Researcher: The target is a thiol-disulfide isomerase or thioredoxin from Halobacteria: MPSSYRRSFLGACSTALGVGLAGCAGRFTSSTRTDAASGAAASAGDQLALPSAVSRNDLPDGDVVLKPDGKVVLLNFFTTWCRPCQEEMPAFRRLRAEYDTETFHIVSITPEVDEKLIRKFWTEYEGTWPVVTDPSLVATDRWDANSYPTNLVFDADGTPASGDDPEVRARSFEEFKSVVDPLVAEA

The starting minibinder is: SEAAREQMRRRVRMFLGIILHTIDSMGGNTEVDVGEIIRIDANIEETDPDENFATLQAIFAQLQREG

Structure prediction before any mutation:
Amino acid sequence: MPSSYRRSFLGACSTALGVGLAGCAGRFTSSTRTDAASGAAASAGDQLALPSAVSRNDLPDGDVVLKPDGKVVLLNFFTTWCRPCQEEMPAFRRLRAEYDTETFHIVSITPEVDEKLIRKFWTEYEGTWPVVTDPSLVATDRWDANSYPTNLVFDADGTPASGDDPEVRARSFEEFKSVVDPLVAEA
Amino acid sequence: SEAAREQMRRRVRMFLGIILHTIDSMGGNTEVDVGEIIRIDANIEETDPDENFATLQAIFAQLQREG
Repeated sequence: MPSSYRRSFLGACSTALGVGLAGCAGRFTSSTRTDAASGAAASAGDQLALPSAVSRNDLPDGDVVLKPDGKVVLLNFFTTWCRPCQEEMPAFRRLRAEYDTETFHIVSITPEVDEKLIRKFWTEYEGTWPVVTDPSLVATDRWDANSYPTNLVFDADGTPASGDDPEVRARSFEEFKSVVDPLVAEA
Repeated sequence: SEAAREQMRRRVRMFLGIILHTIDSMGGNTEVDVGEIIRIDANIEETDPDENFATLQAIFAQLQREG
């Protein structure tokens, strides 16, 4: 029956997960070698970026920076099989339409590698914002976002939307808007 | 380096959690080699984390095709 591997790893996995270590994530597009002297805001070219899984007229066809400077950011960690993730898609579509791309950035991030499956999902659930793959779990590891969905919100300065925790547990458009509106107004 | 290997072990552990949660959400119905998943978990400190991660990537790709 289904329970043996559930029980044996539930005890071990839950205690082993959650080790947060920054550091290695800079392998992709991080090129920080020039910013040591120029200081505080020298971040644009060295921020974590991941490859886009969907090409469209208004979507990037290459690496997408996850947290661009100067924008309120929503990072959505999802999988195509996750029912709650599927149910959130209309809310994100409305959020994309509500705010200008210059003030609000939303990116969906998946550990899945099958781009055809991701494109099918994006078509079926009418995604209108960038979706990227994280097959090496770099972004997942950086923010310990290993359950789905996980939604992280940062203000325009890159600071978590509430206190020290960027995670937002909203599900509806109205709930997400209540978090994003004040951050955009303050930007 | 040992630091890089420790980092990859952490990602292996994280991936194990993601895969096992995925299987659980599917009601345990899968054709992937669950025994291999259990073996990787049980021997994570003694085995090559890069090979383990690659194996888990292949298993996860199979799960995606099943879902």

All structures, and all verdicts on whether binding rises, falls or holds, are computed rather than measured.

What does Arg10→Met, in the binder's first helix, do?

Modeller: It gives a far poorer predicted binder. Arg10 forms a salt bridge with target Asp141, which uncharged methionine cannot replace. That loss is a likely cause, though the mutant cannot be placed reliably on the target.

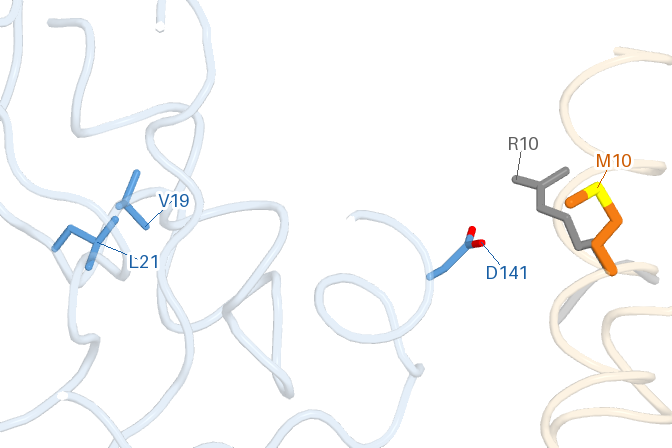
Arg10→Met, with the old side chain gray, the new one orange, and target Val19, Leu21 and Asp141 blue. Here and below, any dashes link polar atoms that lie close in one sampled model; the discussion ignores those that don't recur across predictions.

Researcher: What about Asp24→Met, further along that helix?

Modeller: Predicted binding is essentially unchanged, so the start remains the working design. The salt bridge to target Arg6 disappears and methionine finds no lasting partner. The binder also shifts, losing its Gln64 hydrogen bond to the backbone of target Val113. Both links appear dispensable.

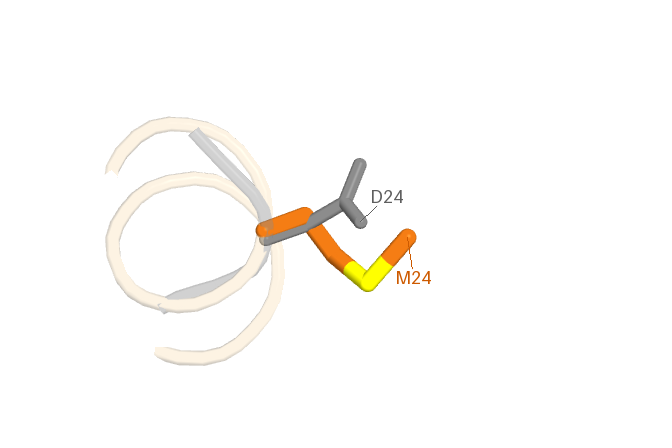
Asp24→Met, with the old binder overlaid on the new pose and no target residue close enough to draw.

Researcher: And Met14→Arg, also in helix 1?

Modeller: It is predicted to impair binding. Met14 lies against target Thr140, Asp141 and Asn146, whereas the mutant has no dependable pose. Despite the nearby acid, this spot may suit a flexible, nonpolar side chain better than another positive charge.

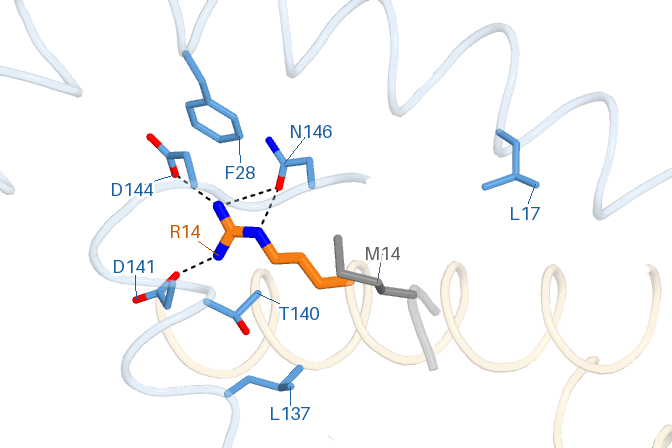
Met14→Arg, with target residues including Thr140, Asp141, Asp144 and Asn146.

Researcher: How does Gly67→Gln, at the binder's C-terminus, fare?

Modeller: Predicted binding is improved, and this mutant becomes the working design. Glycine makes no stable contact, while glutamine grazes target Leu117 as the binder repositions. So light a touch does not fully explain the gain.

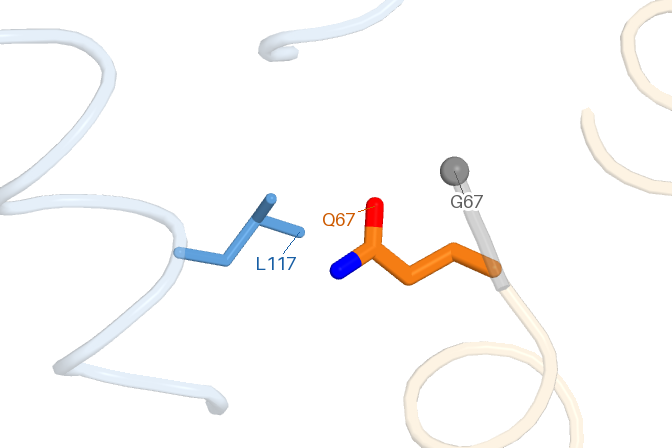
Gly67→Gln beside target Leu117.

Researcher: What happens with Arg10→Ala in helix 1?

Modeller: It scores far below the working design. Alanine cannot form the salt bridge to target Asp141, and the pose becomes uncertain. Long and short neutral replacements both fare badly, suggesting that arginine's charged group matters.

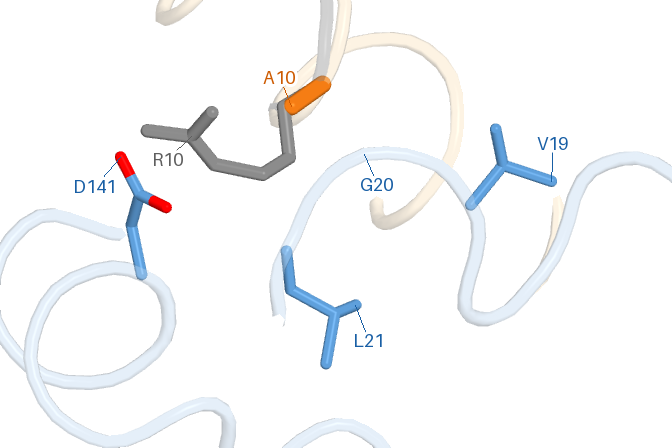
Arg10→Ala overlaid on the earlier pose, with target Val19, Gly20, Leu21 and Asp141.

Researcher: And Gln64→Tyr, in helix 3?

Modeller: That substitution is predicted to be deleterious. Gln64 rests against target Glu112 and Asp114 and hydrogen-bonds to the backbone of Val113 and Asp114. In an altered pose, tyrosine contacts target Trp81, Glu112 and Leu117 and hydrogen-bonds to Glu112. These contacts apparently do not make up for the lost backbone bonds.

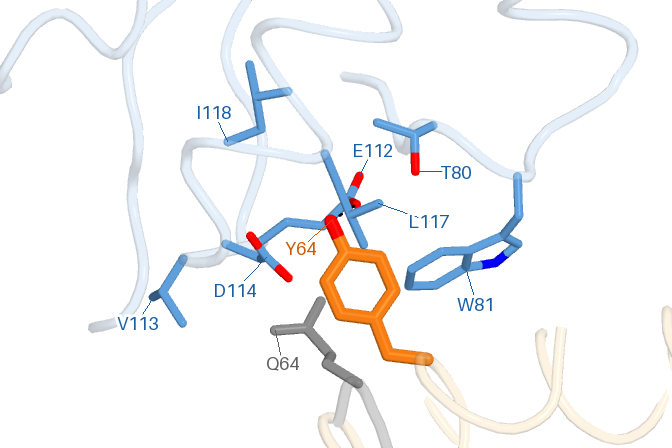
Gln64→Tyr, with target residues including Trp81, Glu112, Val113, Asp114 and Leu117.

Researcher: What does Phe53→Gln do in the same helix?

Modeller: Predicted binding is greatly reduced. The phenylalanine ring presses against target Ser136 and Leu137, but glutamine only skims Pro135 and Ser136 as the binder moves. A smaller, polar side chain probably leaves the target's hydrophobic Leu137 less well covered.

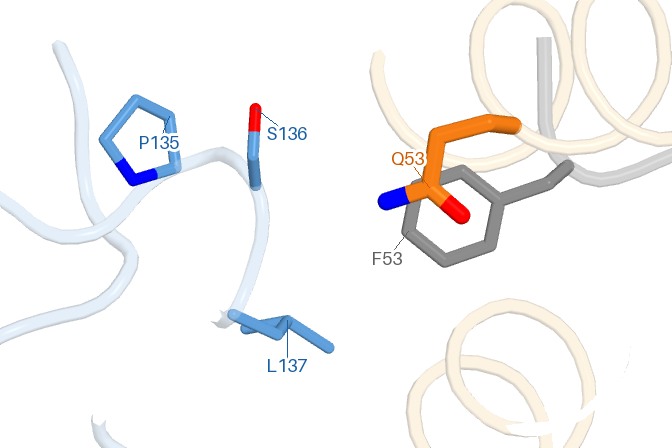
Phe53→Gln with target Pro135, Ser136 and Leu137.

Researcher: How about Ile18→Met, in helix 1?

Modeller: This mutant is a much poorer predicted binder. Ile18 nestles against target Pro111, Leu137 and Tyr148, and no trustworthy pose emerges with methionine. Both side chains are hydrophobic, so isoleucine's compact, branched shape may be what this patch needs.

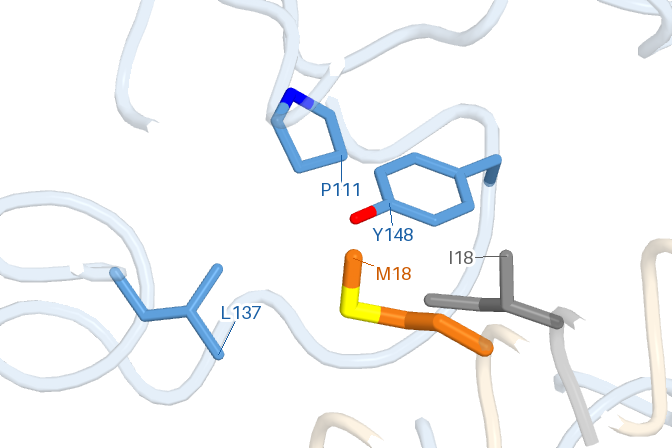
Ile18→Met with target Pro111, Leu137 and Tyr148.

Researcher: And Leu20→Ile, two residues along?

Modeller: It scores below the working design. Leucine contacts target Phe9, whereas isoleucine meets target Ala16 in a shifted pose. Moving the branch closer to the backbone may spoil the fit against the aromatic ring.

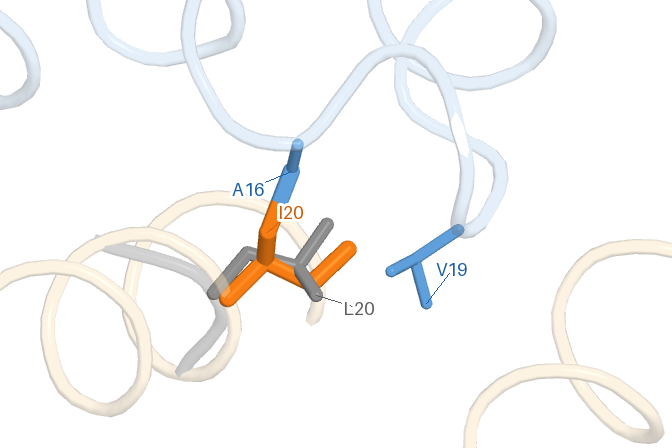
Leu20→Ile, with the old binder overlaid on the new pose, near target Ala16 and Val19.

Researcher: What comes of Gln64→Leu in helix 3?

Modeller: It is predicted to impair binding. The binder moves, and leucine retains contact with target Glu112, but its side chain cannot hydrogen-bond to the backbone of target Val113 and Asp114. Tyrosine loses those bonds too, which points to a role for glutamine's amide.

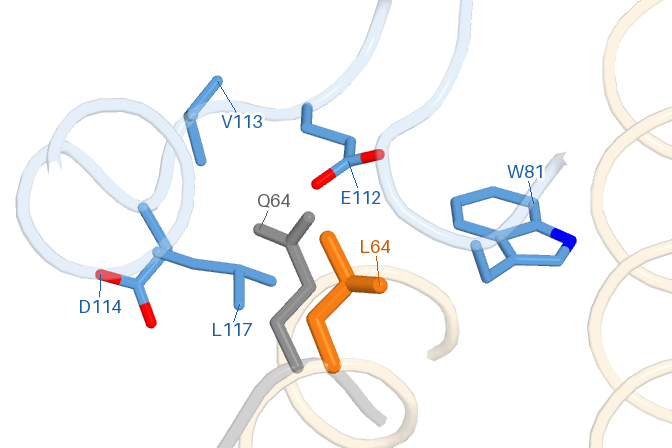
Gln64→Leu with target Trp81, Glu112, Val113, Asp114 and Leu117.

Researcher: What about Thr22→Lys, in helix 1?

Modeller: It gives a far better predicted binder and joins Gln67 in the working design. Both threonine and lysine lie against target Trp81, but the pose changes so that binder Ile18 and Phe60 also reach that ring and binder His21 hydrogen-bonds to it. Lysine's long chain and positive charge can suit an aromatic face, though the gain may come from this wider enclosure of the tryptophan.

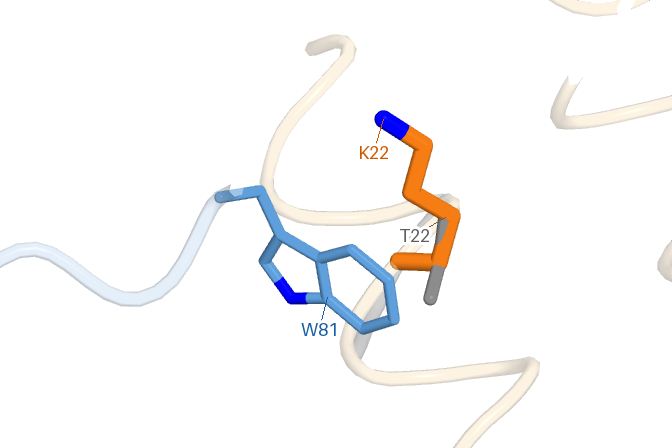
Thr22→Lys, with the old binder overlaid on the new pose, beside target Trp81.

Researcher: And His21→Asp, next door?

Modeller: It is predicted to be neutral, and His21 stays. Histidine both leans on target Trp81 and hydrogen-bonds to it. In an adjusted pose, aspartate keeps only a hydrogen bond, so the histidine ring's packing seems optional.

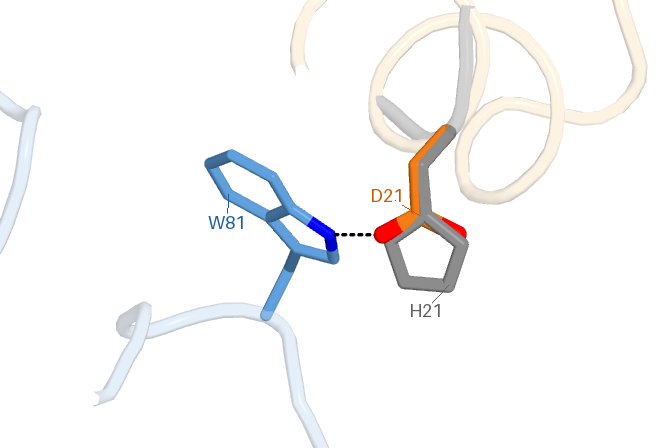
His21→Asp, with the old binder overlaid on the new pose, beside target Trp81.

Researcher: How does Ile38→Asp, in helix 2, compare?

Modeller: It scores about level with the working design and is not kept. Isoleucine has no consistent target partner, and aspartate only brushes target Tyr5 and Phe9. The binder shifts and its Gln67 leaves target Leu117, suggesting that this contact matters little here.

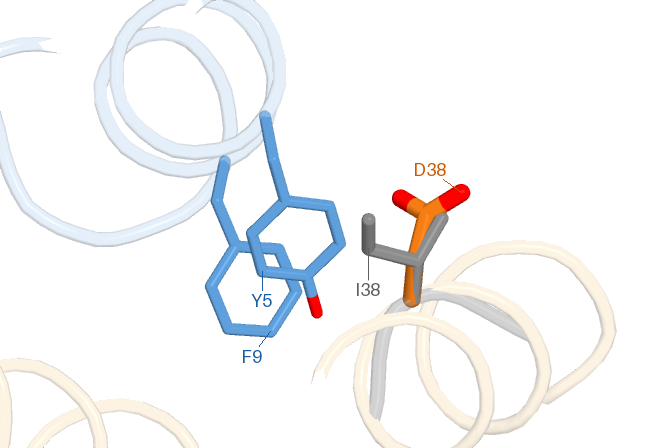
Ile38→Asp, with the old binder overlaid on the new pose, near target Tyr5 and Phe9.

Researcher: What does Gln57→Tyr do in helix 3?

Modeller: Predicted binding is reduced. Glutamine hydrogen-bonds to the backbone of target Pro135, while tyrosine instead settles against target Val113. The changed pose adds a salt bridge between binder Arg10 and target Asp144, but the lost backbone bond may outweigh both new contacts.

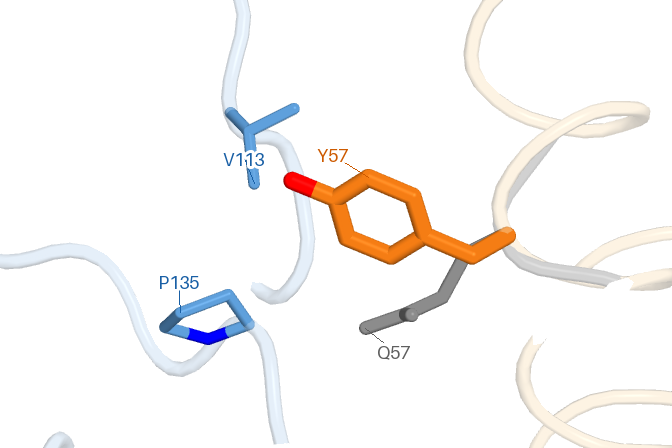
Gln57→Tyr, with the old binder overlaid on the new pose, near target Val113 and Pro135.

Researcher: And Asp24→Glu, in helix 1?

Modeller: The substitution is predicted to be neutral, so Asp24 stays. In the working design it no longer has a persistent target contact, and the longer glutamate gains none despite a change in pose. As with methionine, the position appears tolerant.

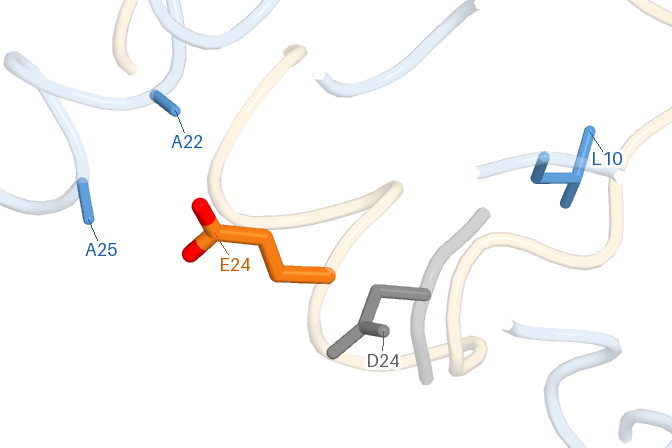
Asp24→Glu with target Leu10, Ala22 and Ala25.

Researcher: Which design ranks highest overall?

Modeller: The one carrying Thr22→Lys and Gly67→Gln, a far better predicted binder than the start, with a confidently modelled interface: SEAAREQMRRRVRMFLGIILHKIDSMGGNTEVDVGEIIRIDANIEETDPDENFATLQAIFAQLQREQ

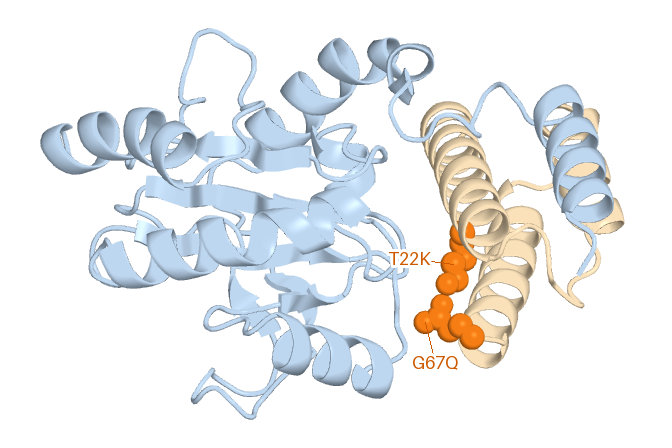
The final complex, with the target pale blue, the binder pale orange, and Thr22→Lys and Gly67→Gln as orange spheres.

Researcher: What does this target want from a binder?

Modeller: The predictions favor arginine at binder position 10 to pair with target Asp141, with nonpolar Met14 alongside. Around target Leu137, they favor the binder's branched Ile18 and aromatic Phe53. At target Trp81 they favor binder Lys22, with Ile18 and Phe60 against the ring and a hydrogen-bonding residue at position 21. Glutamine is preferred at binder positions 57 and 64, where it bonds to the target's loop backbone, and over glycine at 67 for less clear reasons.

Binder positions 24 and 38 tolerate the replacements tried. The predictions argue against removing the charge at 10, adding a positive one at 14, making 53 polar, or trading the backbone bonds at 57 and 64 for bulkier or more hydrophobic side chains. Even conservative hydrophobic swaps at 18 and 20 reduce predicted binding, so shape appears to matter as well as chemical class.